User: How can a binder grip a patch where exposed hydrophobic side chains lie among charged ones? The target is a PIN domain nuclease, and the binder is a 92-residue helical minibinder.

Target sequence: MRFLLDTHAFLWWMNDNKRLSDTVRFQIIAAEATFVSAATAWEIATKFRLGKLPEAAAFAHELPARIEAVGFNELAVTVAHGQLAGELHGAPADPFDRMLIAQARLEGLTLISNEALFDMHGIDRLW

Starting binder: NEKLLKLAAKLAEAYVRFLKAPREKLKAPANDPETSYNLSKARRERRKAAREFLKEAEKVEDPKEIEEAIKDFFKVERKLRAKLDKEIAAQQ

Model: It has to cover the nonpolar surface without stranding polar groups away from water. All structures and outcomes here are computed, with effects judged from interface scores rather than experiments.

Initially, binder helix 1 runs from target Phe26 and Ile29 to the stretch between Ala65 and Gly71. Helix 2 meets target Phe26 and Ile29 through Glu32, while helix 3 covers target Asp22, Arg25, Phe26 and Ile29. Each variant is compared with the reference, the best design so far.

User: What do the binder swaps Phe53→Pro and Phe73→Val do?

Model: Predicted binding is greatly reduced. Both phenylalanines rest on target Phe26 in the reference, and Phe73 also reaches target Ile29. The variant has no reliable docked arrangement, so any explanation is inference: proline may disrupt helix 2, and valine may leave a gap.

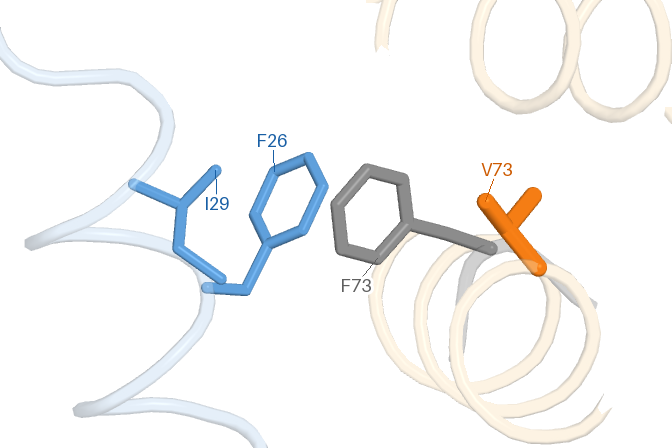
Phe73→Val beside target Phe26 and Ile29, with the variant laid onto the earlier pose, the old side chain gray, the new one orange and the target blue. Throughout, dashed lines are the polar contacts of just the one model drawn; the description keeps to bonds found in a majority of the models.

User: And Pro22→Gly with Arg46→Lys?

Model: This variant is superior by the score and becomes the reference. Gly22 gives up proline's contact with target Glu68. Lys46 keeps arginine's hydrogen bond to the target backbone at Ile29, losing those at Ala31 and Glu32. Meanwhile binder Phe18 replaces Leu19 against target Val70, and binder Leu26 and Leu39 gain target Arg66 and Glu68, respectively. That repacking may explain the gain.

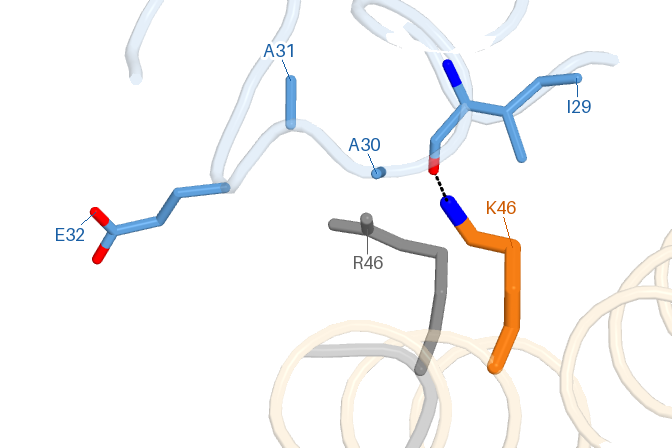
Arg46→Lys near target Ile29 through Glu32.

User: What about Tyr15→Pro and Leu26→Ala?

Model: The pair is far inferior by the score. Pro15 only grazes target Ile29, which tyrosine covers, and Ala26 loses leucine's hold on target Ala65, Arg66 and Ala69. Proline may also distort helix 1.

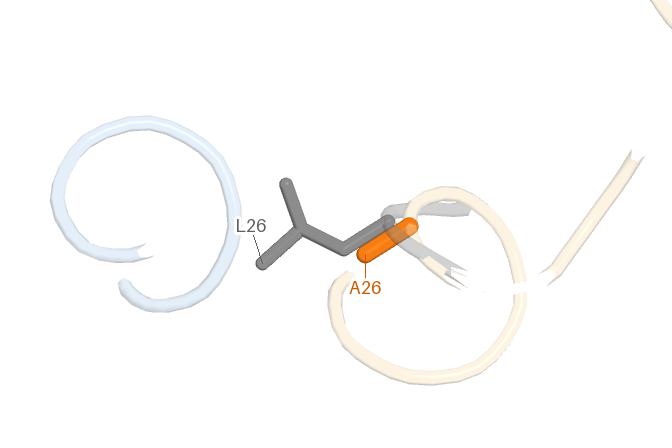
Leu26→Ala, with the old binder laid onto the new pose and no target residue close enough to draw.

User: How do Phe53→Leu and Ile70→Gly fare?

Model: They reduce predicted binding. Leu53 still meets target Phe26, but Gly70 loses isoleucine's contact with that ring. Glycine, which also tends to destabilize helices, is the likelier cause.

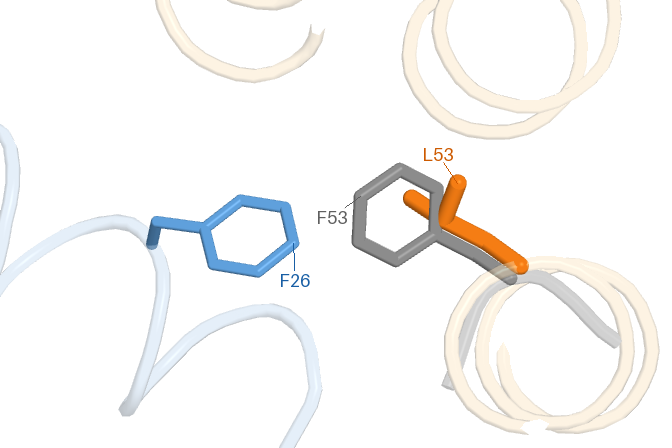
Phe53→Leu against target Phe26.

User: Take Arg23→Lys, Lys25→His, Lys46→Leu and Glu58→Lys.

Model: Predicted binding is essentially unchanged, so the reference stays. His25 trades packing on target Glu68 for a hydrogen bond to it, while Leu46 loses the backbone bond to target Ile29. Binder positions 23 and 58 make no lasting contact either way.

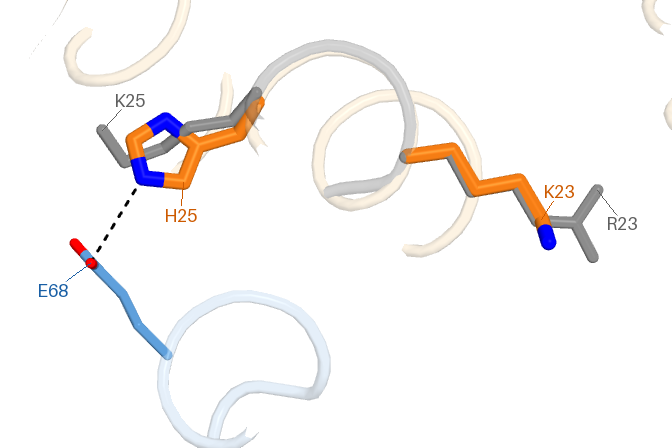
Lys25→His and Arg23→Lys, with target Glu68.

User: What follows from Leu39→Phe, Arg47→Asn, Phe74→Leu and Arg81→Asn?

Model: The result is inferior by the score. Phe74 spans target Asp22, Arg25, Phe26 and Ile29, whereas leucine reaches only Asp22, a plausible cost. Asn47 drops the backbone bond to target Glu32, and Asn81 loses a faint touch on target Asp16. Phe39 adds target Ala69 to its Glu68 contact.

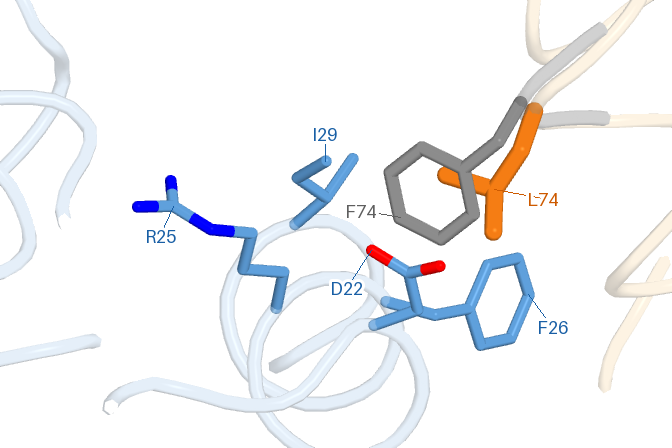
Phe74→Leu with target Asp22, Arg25, Phe26 and Ile29.

User: And Arg47→Glu with Phe53→Thr?

Model: The score is about level. Glu47 loses the bond to target Glu32 and Thr53 only skims target Phe26, while binder Phe18 and Ile70 pick up target Ala69 and Asp22, respectively. Neither original side chain appears essential.

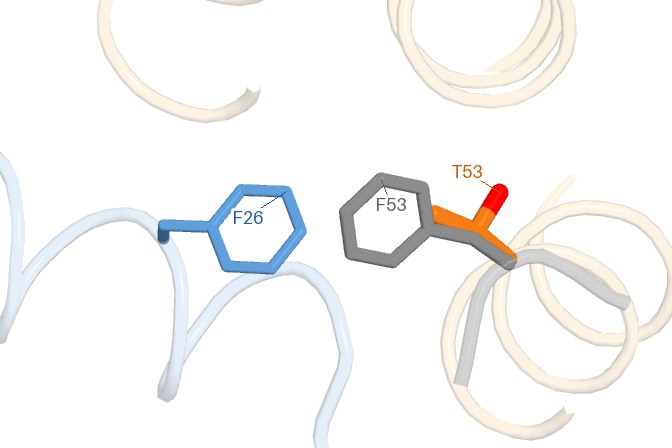
Phe53→Thr beside target Phe26.

User: What happens with Leu11→Ala and Tyr15→Glu?

Model: Predicted binding is sharply reduced. Ala11 falls short of target Phe26, which leucine touches. Glu15 still lies against target Ile29, but putting a carboxylate on a hydrophobic surface probably costs it favorable contact with water.

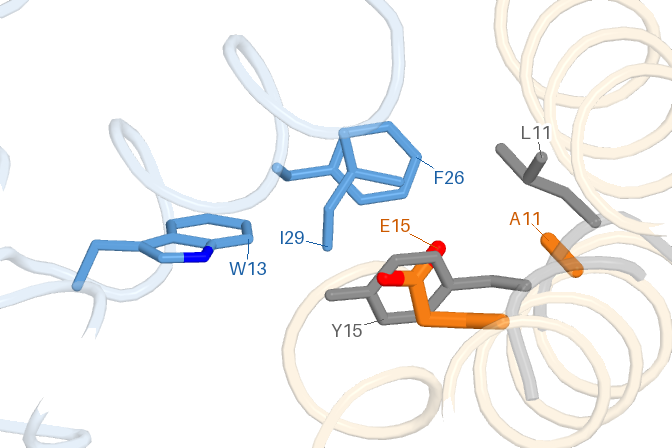
Tyr15→Glu and Leu11→Ala near target Trp13, Phe26 and Ile29.

User: Consider Leu11→Tyr, Arg43→Val, Ala50→Met and Phe74→Gly.

Model: By the score, this variant is much inferior. Tyr11 and Met50 stay on target Phe26 and Ala30, respectively, but Gly74 loses all of the ring's packing. Val43 forfeits arginine's hydrogen bonds to the target's Gly71 backbone and Asn73. The binder shifts, and a new salt bridge from its Glu77 to target Arg25 does not make up the loss.

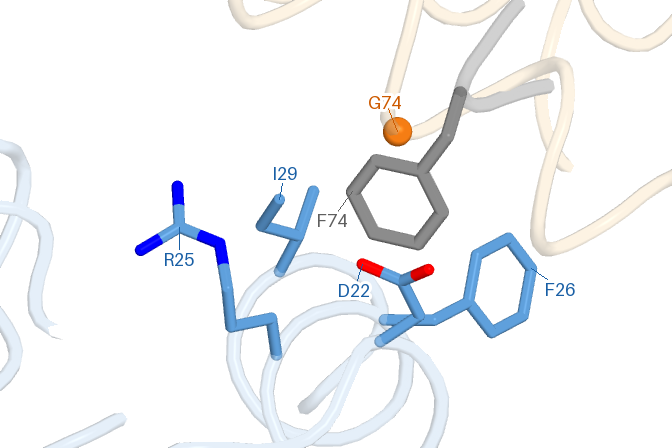
Phe74→Gly with target Asp22, Arg25, Phe26 and Ile29.

User: How about Tyr15→Ile, Lys25→Asn, Arg43→Leu and Phe74→His?

Model: Predicted binding is heavily reduced. Ile15 keeps target Ile29, but Asn25 leaves target Glu68, and Leu43 cannot form arginine's hydrogen bonds. His74 bonds to the target's Asp22 backbone and retains Phe26, yet loses Arg25 and Ile29. A smaller, polar ring may cover this patch poorly.

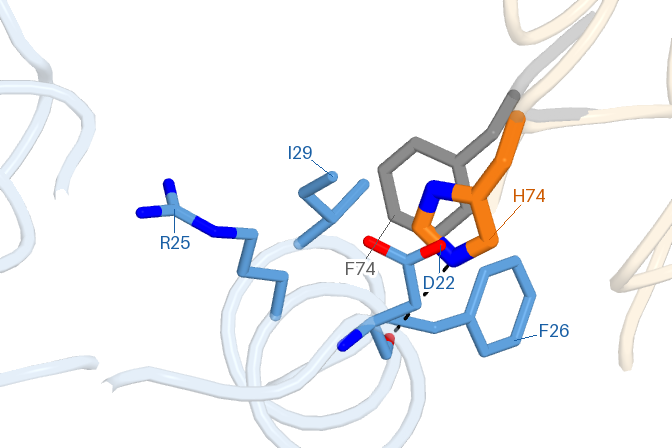
Phe74→His facing target Asp22, Arg25, Phe26 and Ile29.

User: What of Phe18→Tyr, Arg47→Val, Leu54→Phe and Ile70→Arg?

Model: This set is inferior by the score, despite added contacts. Tyr18 loses target Val70 but bonds to the Gly71 backbone, Val47 packs against target Glu32 instead of bonding, and Phe54 settles on target Phe26 and Ala30. Arg70 adds target Thr23, though its charge beside Phe26 may be costly. The contacts alone do not explain the decline.

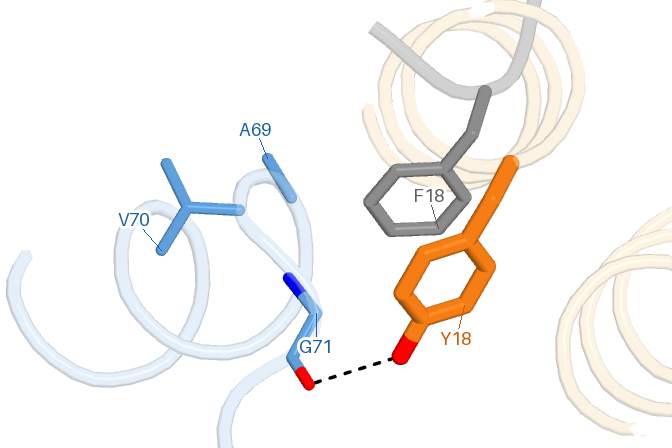
Phe18→Tyr near target Ala69, Val70 and Gly71.

User: And Gly22→Val, Leu39→Gln, Lys46→Trp and Arg78→His?

Model: Together they leave predicted binding roughly unchanged. Val22 gains packing on target Glu68 and Ala69, and Trp46 lies on target Ile29 while preserving the backbone bond. Gln39 loosens from target Glu68, and His78 loses the salt bridge to target Asp22. Gains and losses may cancel.

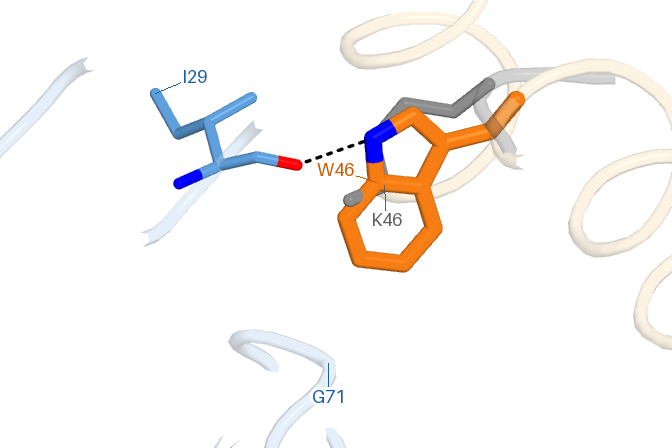
Lys46→Trp with target Ile29 and Gly71.

User: What do Lys25→Asp, Arg43→Phe, Phe74→Val and Arg78→Lys give?

Model: They give reduced predicted binding. Asp25 brings like charge near target Glu68, Phe43 replaces hydrogen bonds with packing on target Gly71, and Val74 retains only target Asp22. Lys78 preserves the Asp22 salt bridge but sits near the positive target Lys18. Any of these could contribute.

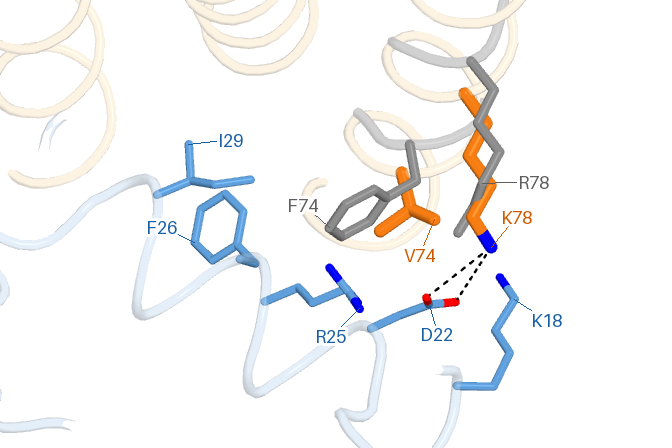
Phe74→Val and Arg78→Lys near target Lys18, Asp22, Arg25, Phe26 and Ile29.

User: Take Leu11→Arg, Leu26→Ile, Arg43→Ala and Arg81→Phe.

Model: The variant is far inferior by the score, and its placement is too uncertain to read contacts. Arg11 would put charge where leucine meets target Phe26, and Ala43 cannot make arginine's hydrogen bonds. The effects of Ile26 and Phe81 cannot be separated from these.

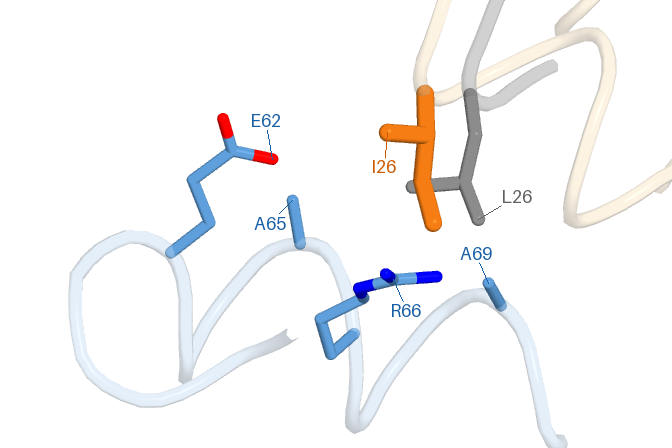
Leu26→Ile near target Glu62, Ala65, Arg66 and Ala69.

User: How do Gly22→Ser, Arg47→Trp, Phe53→Leu and Arg81→Gln compare?

Model: Predicted binding is virtually unchanged. Trp47 replaces a backbone bond with packing on target Ala31 and Glu32, while Ser22 and Gln81 offer little contact. Leu53 again holds target Phe26, which supports blaming Gly70 for the earlier loss.

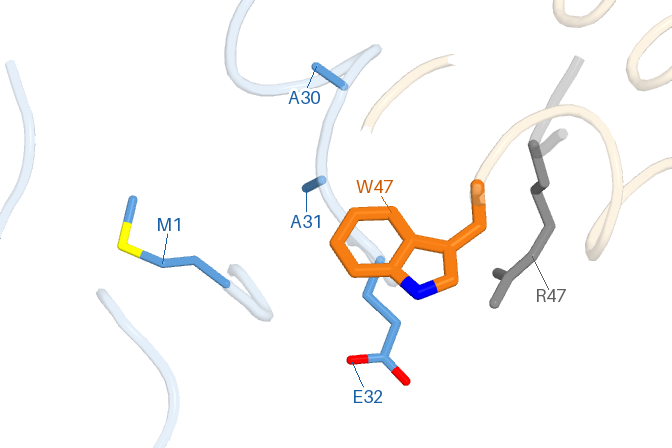
Arg47→Trp with target Met1, Ala30, Ala31 and Glu32.

User: What about Phe18→Leu, Lys25→Phe, Arg47→Leu and Ile88→Leu?

Model: Predicted binding is improved, and this variant becomes the reference. Where lysine meets only target Glu68, Phe25 spreads over Ala65, Glu68 and Ala69. Small alanines leave room for a flat ring, a plausible but unisolated source of the gain. Leu47 packs on target Glu32 instead of bonding, Leu18 eases off target Val70 and Gly71, and position 88 stays clear of the target.

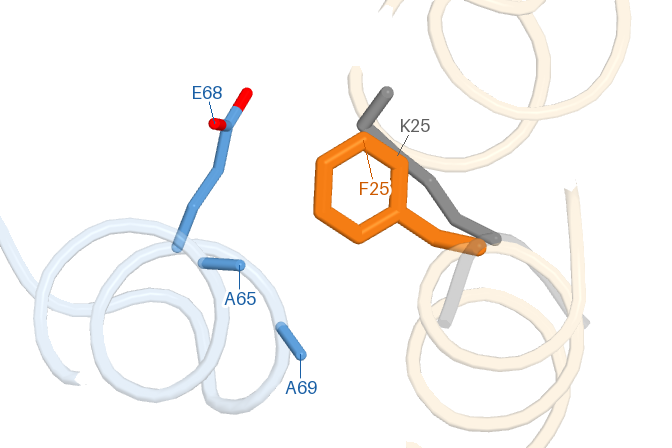
Lys25→Phe over target Ala65, Glu68 and Ala69.

User: And Tyr15→Gln, Glu24→Tyr, Phe53→Trp and Glu77→Tyr?

Model: The score is much the same. Gln15 keeps target Ile29 but loses Trp13, which tyrosine touches in this reference. Trp53 stays on target Phe26, and neither new tyrosine engages the target. Position 15 apparently can do without a ring, perhaps helped by binder Leu11 now reaching target Ile29.

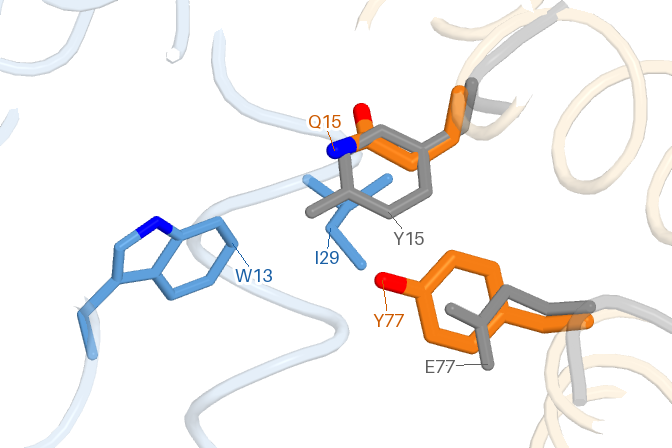
Tyr15→Gln and Glu77→Tyr, with target Trp13 and Ile29.

User: What comes of Gly22→Ile, Arg51→Lys, Phe73→Tyr and Phe74→Tyr?

Model: Predicted binding is greatly reduced. Tyr73 keeps its contacts, but Tyr74 exchanges target Arg25 and Ile29 for backbone bonds at Asp22 and Phe26, so hydroxyls may fit poorly here. Lys51 loses the salt bridge to target Glu32. Ile22 settles on target Ala69 while binder Phe25 loses its packing, suggesting competition for space.

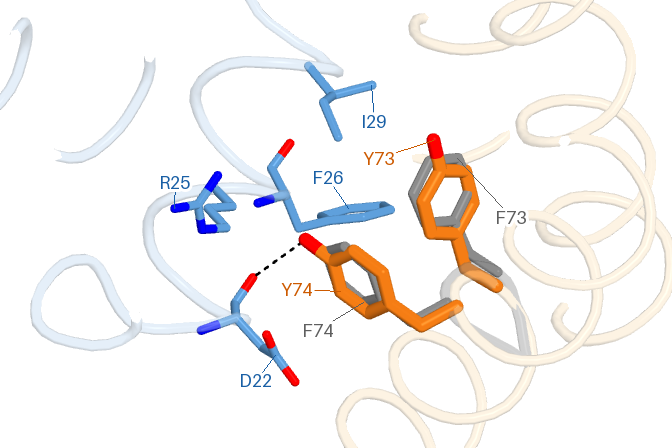
Phe74→Tyr and Phe73→Tyr with target Asp22, Arg25, Phe26 and Ile29.

User: And Ala50→Glu with Ile70→His?

Model: The pair is markedly inferior by the score. Glu50 extends beyond target Ala30 to bond with the Ala31 and Glu32 backbone, but binder Arg51 loses its Glu32 salt bridge. His70 still touches target Phe26. Crowding at position 50 or polarity at 70 could be responsible.

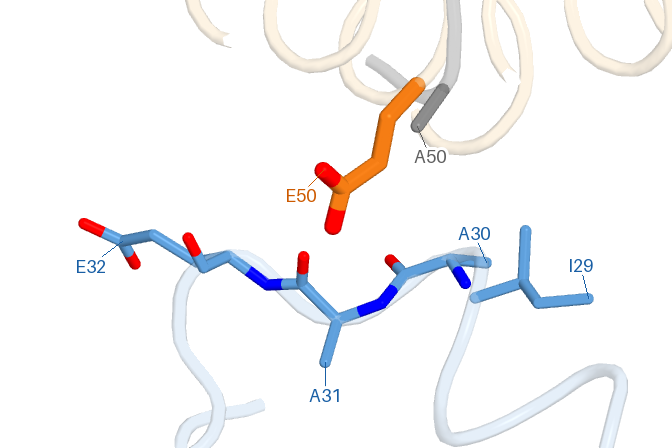
Ala50→Glu beside target Ile29 through Glu32.

User: Which design is best overall?

Model: It is the reference carrying Pro22→Gly, Arg46→Lys, Phe18→Leu, Lys25→Phe, Arg47→Leu and Ile88→Leu. It is far superior to the start by the score, with a confidently predicted interface.

Final binder: NEKLLKLAAKLAEAYVRLLKAGREFLKAPANDPETSYNLSKARREKLKAAREFLKEAEKVEDPKEIEEAIKDFFKVERKLRAKLDKELAAQQ

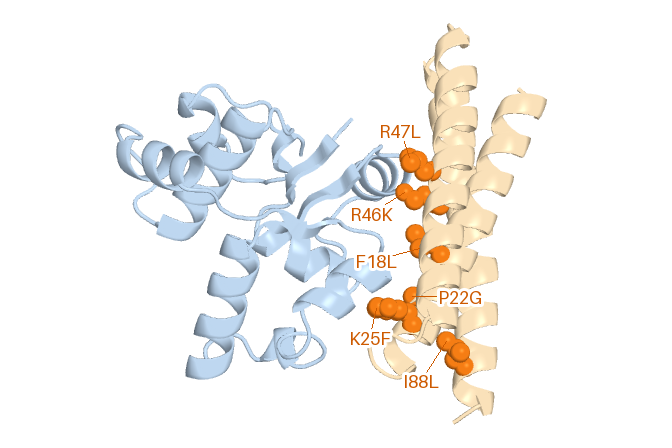
The final complex, with the target pale blue, the binder pale orange and side chains that differ from the start as orange spheres.

User: What does this target want from a binder?

Model: The predictions favor nonpolar cover for target Phe26 and Ile29, supplied by binder Leu11, Ile70, Phe73 and especially Phe74. Every variant altering these is inferior, though none changes one alone. They also favor binder Phe25 and Leu26 over target Ala65 and Ala69, and a small Ala50 against target Ala30.

At the rim, the favored design has binder Arg43 bonding to target Gly71 and Asn73, and binder Arg51, Arg78 and Arg81 pairing with target Glu32, Asp22 and Asp16, respectively. Binder positions 46, 47 and 53 accept varied side chains, and position 15 tolerates glutamine.

The predictions argue against prolines within the contacting helices, acid at binder position 15 or 25, and shrinking or adding polarity to the main hydrophobic cluster, even when that brings new hydrogen bonds.